The target was a YlxR family protein: MGQVRTCISCRSQAPRSELTRIVVSEGRLLVDREACQSGRGAWLHPKLECVHNALERRAFRRALRIRDVDDTEVRKYAEQLAEATASAQTAKVVDRTMDQS

The starting antibody Fv, with heavy chain (HC) and light chain (LC) each numbered sequentially, was: VH: QVQLVQSGAEVKKPGASVKVSCKASGYSFYLSLMNWMRQAPGQGLEWMGWILVADGKPTYADKFQGRVTFTLDTSISTAYMELSRLRSDDTAVYYCARQHITRFELDYWGQGTLVTVSS VL: DVVMTQSPLSLPVTLGQPASISCRSSQSQVDEFGDIQVHWYLQKPGQSPQLLIYLTDERRSGVPDRFSGSGSGTDFTLKISRVEAEDVGVYYCMQTFFNSRTFGQGTKLEIK

In silico complex, binder last:
Amino acid sequence: MGQVRTCISCRSQAPRSELTRIVVSEGRLLVDREACQSGRGAWLHPKLECVHNALERRAFRRALRIRDVDDTEVRKYAEQLAEATASAQTAKVVDRTMDQS
Amino acid sequence: QVQLVQSGAEVKKPGASVKVSCKASGYSFYLSLMNWMRQAPGQGLEWMGWILVADGKPTYADKFQGRVTFTLDTSISTAYMELSRLRSDDTAVYYCARQHITRFELDYWGQGTLVTVSS
Amino acid sequence: DVVMTQSPLSLPVTLGQPASISCRSSQSQVDEFGDIQVHWYLQKPGQSPQLLIYLTDERRSGVPDRFSGSGSGTDFTLKISRVEAEDVGVYYCMQTFFNSRTFGQGTKLEIK
């Protein structure tokens, strides 16, 4: 039985295996991909809408009880999600184009 | 070096549709949202919605839902806004503006496209 | 619906004097960790809007330090410490916190 966590962005519950953990260390947000770092964690769906909304609403500050934090690593994570999404869309277009050529 | 270049002015009759283009350069198009605004003559700015470039998902302001469509051609880094069933009160300058995927402000704007709707 | 209300709508200012523009949100969701945020734009005559201040008080690179933003709750302010001729135009506030973008009506700054 998997442990359940709440996404800080959409507030839906999911098994922790389907979520990405974010922790704070020395005033910086870290993406704890293996969910192994100590301390208070915040959890997010690994999808662009959830990460973008969490940044817009400053949800990490509330979830981690910290006023000032460097969110550079989470912003990079959002960019990685955007690139992955775009690459998947490009691969689908190439497949369709080759089928029709 | 970030630049947004919009298509030229349009004159339309009521009931027609208009499609405005916005060509982006100088940045990674996929790392952005494209926002659309309009400004009627002598009036303020009005947000029409955005499109998330990476997945092509649009969000429309309630006022425009059902009449506006946002699309992309990512091969030429271009966003499009199409407004249908035009009325005389749709006469305005239409703007595109960039929002970085990790930010919320509109940091670069196109030059604007005047759309005139007259009978 | 969130309404952003600017005052004054017309602001004549003598060169070298301070100016202050107010922007008020019809709604607030403020706590110790999250605030409504506004962004300020200047639209000079015949031009597209340009960003001056983001996240309430952050100056965009290249914006003179005579521009400053502040505010909390529902009340936000843009200040110009010493107005110059190049500051003429219409100033807009914009909110983003409520899953939308809402502009104020604009404040026309003129030299008098």
């Amino acid at each position: 039985m998997g442990q359940v966590r709440t996404c800080i962005s959409c507030r839906s519950q999911a098994p922790r295996s389907e979520l990405t953990r974010i922790v704070v260390s020395e005033g910086r947000l870290l993406v704890d991909r293996e969910a192994c770092q100590s301390g208070r964690g915040a959890w997010l769906h690994p999808k662009l809408e959830c990460v973008h909304n969490a940044l817009e609403r400053r949800a990490f500050r509330r979830a981690l009880r910290i006023r000032d934090v460097d969110d550079t690593e989470v912003r990079k994570y959002a960019e990685q999600l955007a690139e992955a999404t775009a690459s998947a869309q490009t691969a689908k277009v190439v497949d369709r184009t080759m089928d029709q050529s | 070096q970030v630049q947004l270049v919009q298509s030229g002015a349009e004159v339309k009759k009521p009931g027609a549709s208009v499609k405005v283009s916005c060509k982006a350069s100088g940045y990674s198009f996929y790392l952005s949202l494209m926002n659309w605004m309009r400004q009627a003559p002598g009036q303020g700015l009005e947000w029409m919605g955005w499109i998330l470039v990476a997945d092509g998902k649009p969000t429309y302001a309630d006022k425009f839902q059902g009449r506006v469509t946002f699309t992309l051609d990512t091969s030429i880094s271009t966003a499009y806004m199409e407004l249908s069933r035009l009325r005389s009160d749709d006469t305005a300058v239409y703007y595109c503006a960039r929002q970085h995927i990790t930010r919320f402000e509109l940091d670069y704007w196109g030059q604007g496209t005047l759309v005139t709707v007259s009978s | 619906d969130v309404v952003m209300t600017q005052s004054p709508l017309s602001l004549p200012v003598t060169l070298g004097q301070p100016a202050s523009i107010s922007c008020r949100s019809s709604q607030s969701q403020v706590d110790e960790f999250g605030d409504i945020q506004v962004h300020w734009y200047l639209q000079k005559p015949g031009q597209s809007p340009q960003l001056l201040i983001y996240l309430t008080d952050e100056r965009r690179s290249g914006v003179p330090d005579r521009f400053s933003g502040s505010g909390s709750g529902t009340d936000f302010t843009l200040k110009i410490s010493r107005v110059e001729a190049e500051d003429v135009g219409v100033y807009y506030c914009m909110q983003t916190f409520f899953n939308s973008r809402t502009f104020g009506q604009g404040t026309k700054l003129e030299i008098k």

All structures and effects on binding described here were computed, not measured.

The first round made the swap HC L52I in CDR-H2, where leucine lay against target L48. It was predicted to be beneficial and became the running best. Isoleucine kept that contact and also reached target E49, suggesting that branching nearer the backbone suited this helical surface. Elsewhere, HC Q99 gained a hydrogen bond to target H52 and LC E32 a backbone hydrogen bond to target R62, while LC F33 left that arginine.

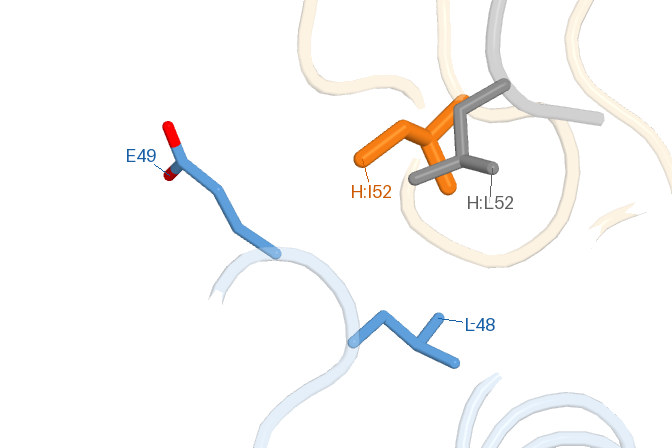
HC L52I beside target L48 and E49, with the old side chain in gray, the new one in orange and target residues in blue. Each close-up shows one of several predicted models, with close polar atoms joined by dashes; the text goes by what most predictions agree on, which may be fewer bonds.

Round two tried HC T102N in CDR-H3, replacing a threonine that rested on target R75. The variant underperformed the running best in silico. Asparagine stayed against R75 and added a backbone hydrogen bond to it, plus a hydrogen bond to target E79. These bonds may not have repaid the cost of fitting and desolvating a larger amide.

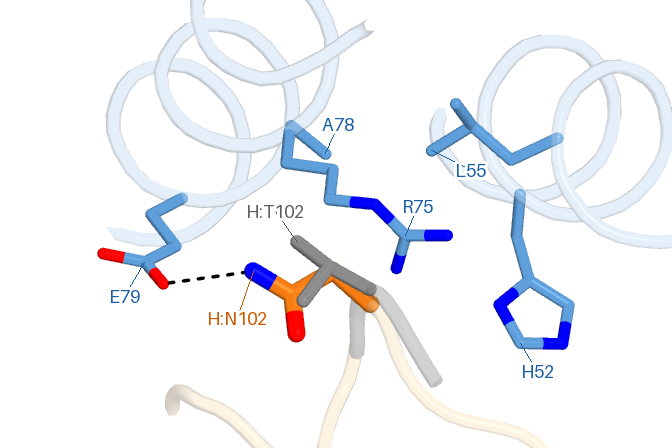
HC T102N with target H52, L55, R75, A78 and E79.

HC T102Y, in round three, exchanged the same threonine on target R75 for tyrosine. This was computed to be strongly unfavorable. The binder could not be placed reliably, so there were no new contacts to interpret, though the ring may have needed more room than the site offered.

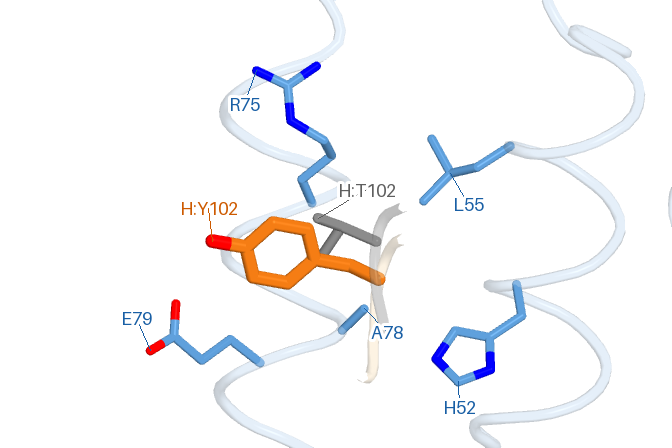
HC T102Y among target H52, L55, R75, A78 and E79.

Round four moved to CDR-H1 with HC L31Y, at a leucine touching target E79. The variant was predicted to bind much more weakly than the running best. Tyrosine lay farther along the helix, against target A82 and E83, and formed a hydrogen bond to E83. These contacts did not explain the drop, but a rigid ring may have been hard to accommodate.

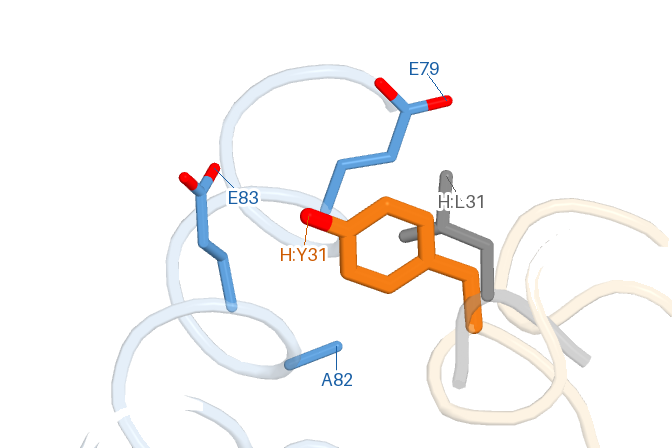
HC L31Y alongside target E79, A82 and E83.

In round five, HC F104I replaced the CDR-H3 phenylalanine that covered target L55 and E56. The swap was predicted to be neutral and was not kept. Isoleucine retained only E56, while HC L33 gained contact with target H52, so a smaller hydrophobic residue seemed sufficient. The bond from LC E32 to target R62 disappeared, as it had in rounds two and four, making its loss an unlikely explanation for those results.

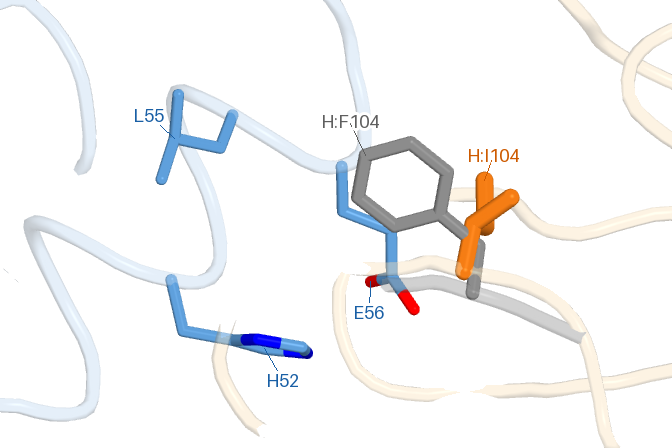
HC F104I near target H52, L55 and E56.

Round six tested HC I52K at the isoleucine spanning target L48 and E49. It was predicted to destabilize the complex severely, and isoleucine stayed. Lysine only grazed E49, HC K57 lost its salt bridge to that glutamate, and HC A54 parted from target A82. Despite the nearby acid, the position apparently needed hydrophobic packing more than a positive charge.

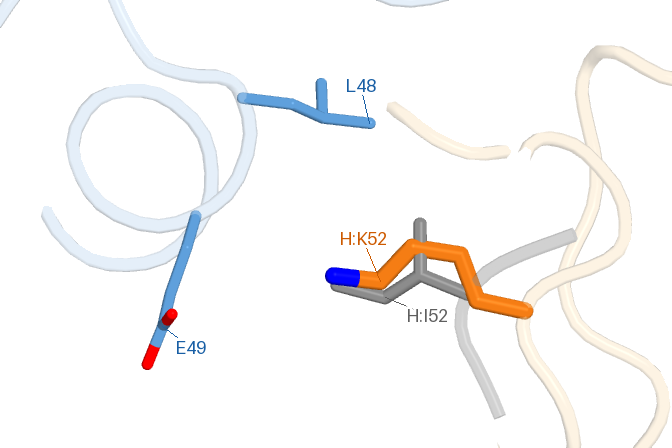
HC I52K next to target L48 and E49.

The swap in round seven was HC I101W, at a CDR-H3 isoleucine that met target L48 and made a backbone hydrogen bond to target H52. It underperformed the running best by a wide margin in silico. No dependable bound arrangement emerged, perhaps because the indole was too large to fit between the loop and the target's helices.

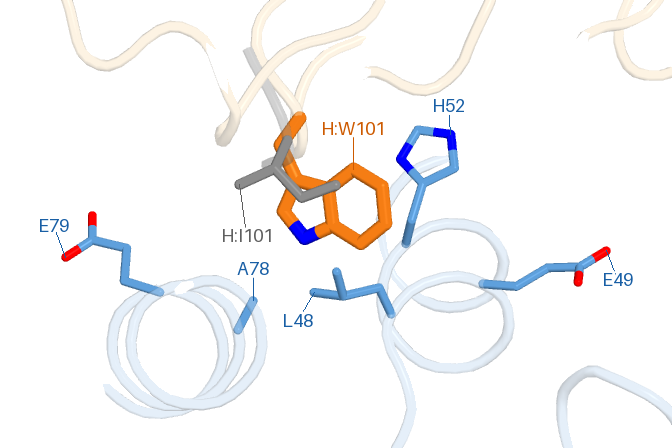
HC I101W with target L48, E49, H52, A78 and E79.

Round eight returned to the leucine on target E79 with HC L31W. This was predicted to be highly deleterious, and the binder's placement became uncertain. Taken with the tyrosine result, it suggested that bulky aromatic side chains fitted poorly against this acidic stretch of helix.

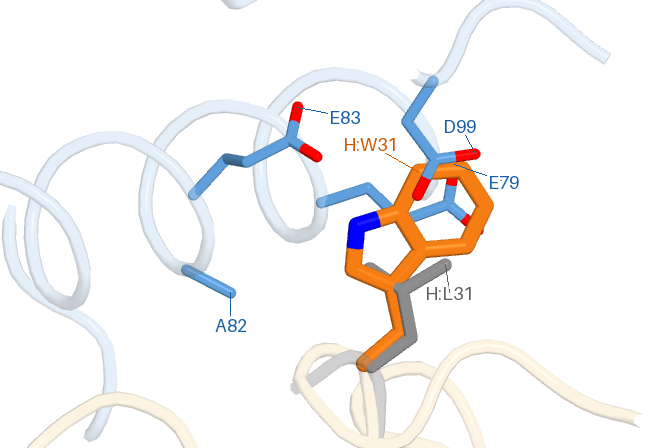
HC L31W shown with target E79, A82, E83 and D99.

In round nine, LC T96K changed a CDR-L3 threonine that sat against target E56. Weaker binding was predicted than for the running best. Lysine kept the contact, formed a salt bridge with E56 and hydrogen-bonded to target N53. However, HC I52 came off target L48 and HC K57 lost its salt bridge to target E49, so the local gain probably came at the expense of the heavy chain's fit.

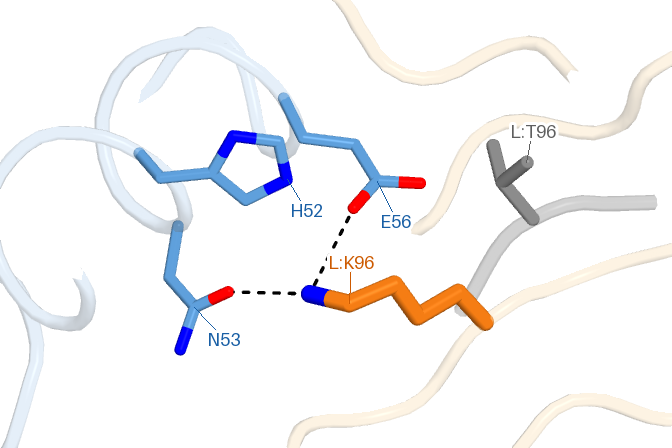
LC T96K beside target H52, N53 and E56.

Round ten introduced HC A54N in CDR-H2, where alanine nestled against target A82 and T85. The swap was computed to be very unfavorable. With no trustworthy model of the complex, the cause remained uncertain, but a methyl group this close to a helix plausibly left little space for an amide.

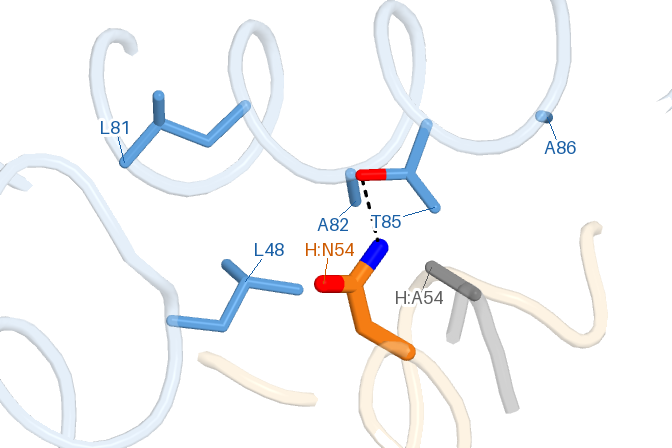
HC A54N among target L48, L81, A82, T85 and A86.

LC F33S came in round eleven. In the running best, this CDR-L1 phenylalanine lay on target R11 and A59 and shared a main-chain hydrogen bond with A59. The swap was predicted to destabilize the complex. Serine preserved the bond but gave up the packing, and HC I101 lost its backbone hydrogen bond to target H52. The ring's broad face, well suited to lying along an arginine, was probably what serine could not replace.

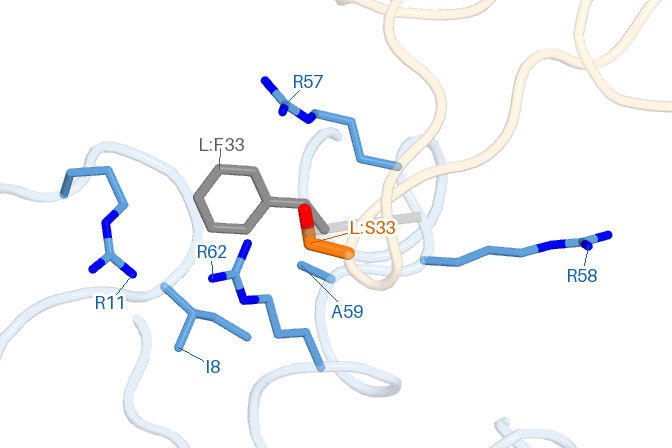
LC F33S with target I8, R11, R57, R58, A59 and R62.

Round twelve tried LC F33Y at the same phenylalanine on target R11 and A59. It performed about as well as the running best in silico, and phenylalanine was retained. Tyrosine leaned on target R11 and R57 and hydrogen-bonded to R11, leaving A59. An aromatic ring thus seemed to matter more than its exact partners.

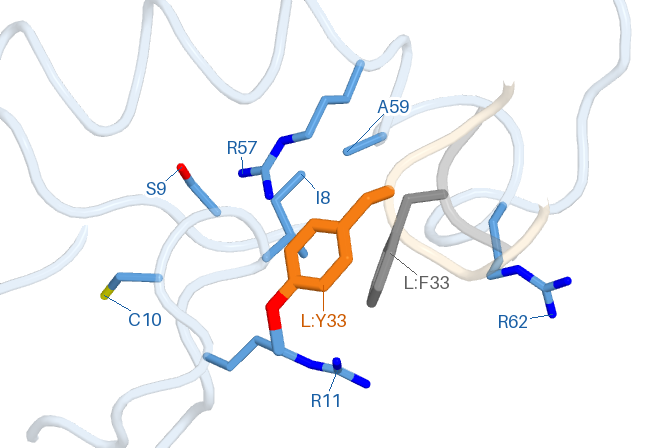
LC F33Y near target residues including R11, R57, A59 and R62.

In round thirteen, HC A54L replaced the alanine facing target A82 and T85. Far weaker binding was predicted, and the binder found no convincing position on the target. Since polar asparagine and nonpolar leucine fared alike, size was the likelier problem.

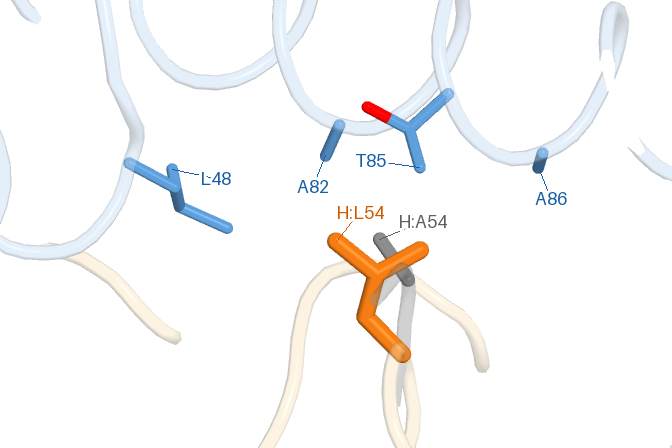
HC A54L alongside target L48, A82, T85 and A86.

Round fourteen made the swap LC F97G in CDR-L3, where phenylalanine only brushed target E56. The variant greatly outperformed the running best in silico and took its place, carrying HC L52I with it. Glycine made a backbone hydrogen bond to E56. LC D31 gained a salt bridge to target R62, and HC L33 and HC K57 settled against target H52 and E49, respectively. Backbone bonds from HC I101 to target H52 and from LC E32 to target R62 were lost, as was the contact of LC F98 with target R57. Removing a little-used ring and freeing the backbone probably let the loop approach E56 more closely.

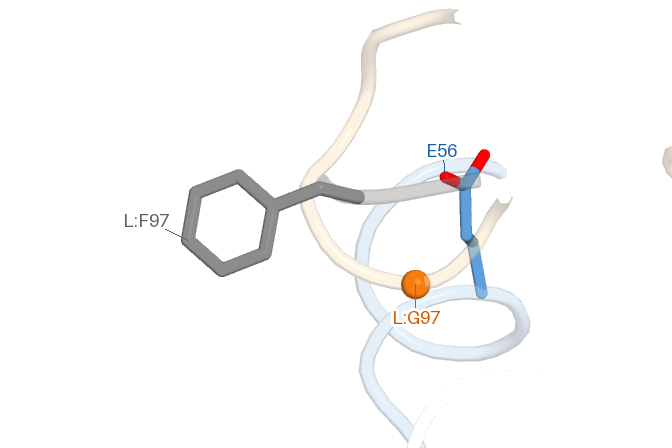
LC F97G at target E56, with the previous binder superimposed on the new pose.

Round fifteen tested LC G34P, at a CDR-L1 glycine in marginal contact with target R58 and R61. The predicted effect was neutral, and glycine stayed. Proline rested on target R57, while LC F33 lost contact with target R65. The loop appeared to tolerate a stiffer backbone, trading one contact for another.

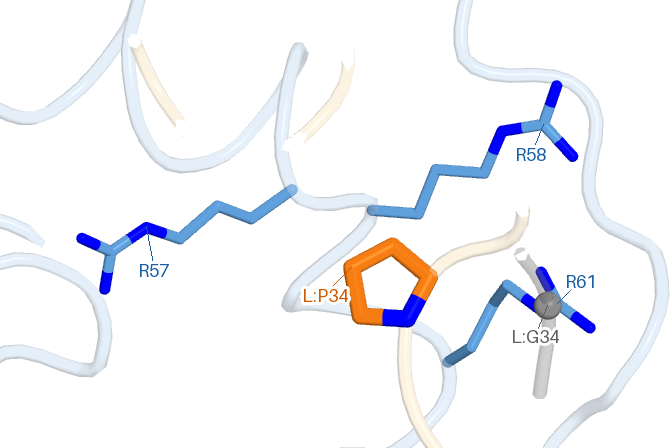
LC G34P with target R57, R58 and R61.

LC Q37S, in round sixteen, shortened a CDR-L1 glutamine that scarcely reached target R58. It was computed to be neither favorable nor unfavorable and was not carried forward. Serine made similarly faint contact with R58, consistent with a peripheral position that contributed little.

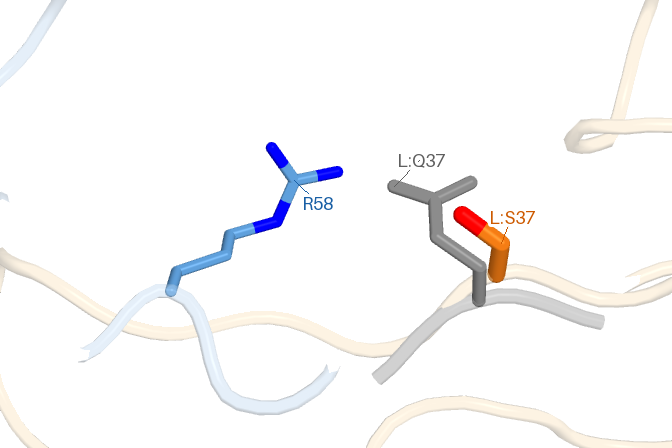
LC Q37S near target R58.

In round seventeen, LC G97R replaced the glycine whose backbone bonded to target E56. The swap was predicted to be strongly deleterious, and no reliable complex was obtained. Arginine could in principle pair with the glutamate, but like phenylalanine it probably brought too much bulk or too little backbone freedom.

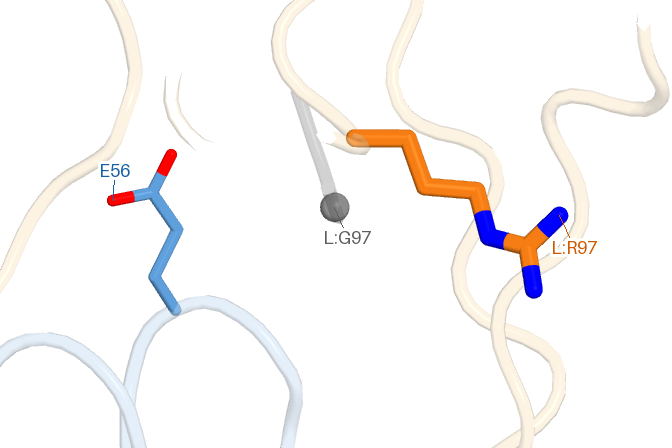
LC G97R beside target E56.

Round eighteen tried HC L31K at the leucine against target E79. The variant was predicted to bind about as tightly as the running best, which stayed unchanged. Lysine shifted to target E83, lying along it and forming a salt bridge. A flexible chain apparently fitted where the aromatic rings had not, with the ion pair perhaps offsetting the lost E79 contact.

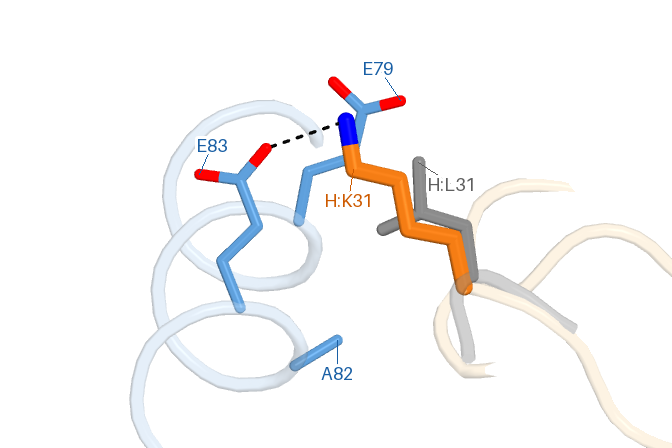
HC L31K with target E79, A82 and E83.

The best design overall was HC L52I/LC F97G, which had a confidently modelled interface and was predicted to bind far more tightly than the start: VH: QVQLVQSGAEVKKPGASVKVSCKASGYSFYLSLMNWMRQAPGQGLEWMGWIIVADGKPTYADKFQGRVTFTLDTSISTAYMELSRLRSDDTAVYYCARQHITRFELDYWGQGTLVTVSS VL: DVVMTQSPLSLPVTLGQPASISCRSSQSQVDEFGDIQVHWYLQKPGQSPQLLIYLTDERRSGVPDRFSGSGSGTDFTLKISRVEAEDVGVYYCMQTGFNSRTFGQGTKLEIK

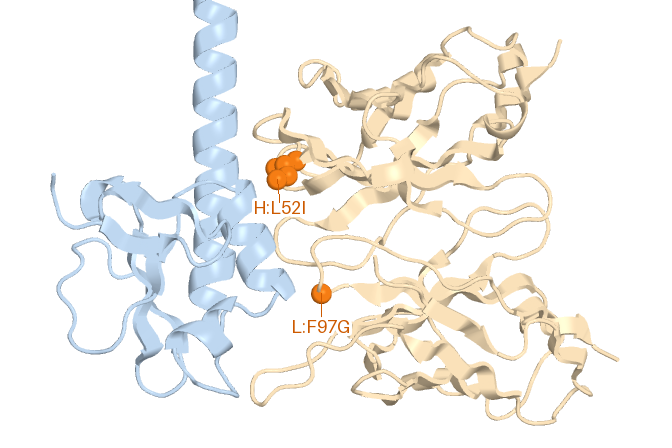
The whole final complex, with the target in pale blue, the binder in pale orange and side chains that differ from the start as orange spheres.

The predictions favored compact, mostly nonpolar heavy-chain residues against the target's helices: isoleucine at HC 52 and HC 101 on target L48, alanine at HC 54 against target A82, and threonine at HC 102 on target R75 and E79. Around them, HC K57 paired with target E49, while HC L33, W50 and Q99 engaged target H52, although none of these four was varied. There was some latitude at HC 31, which accepted leucine or lysine, and at HC 104, which accepted phenylalanine or isoleucine.

In the light chain, the predictions favored glycine at LC 97, with target E56 held by backbone hydrogen bonds from LC G97, F98 and N99 and a salt bridge from LC R101. The target's arginine-rich loop was best met by an aromatic ring at LC 33, which in the final design lay across target R61, R62, R65 and I66, beside the salt bridge from LC D31 to target R62. LC 34 and LC 37 were indifferent to the swaps tried. The choices to avoid, by these predictions, were large rings at HC 31, 101 and 102, asparagine at HC 102, bigger side chains at HC 54 or LC 97, loss of the ring at LC 33, and lysine at HC 52 or LC 96, even with a target glutamate close by.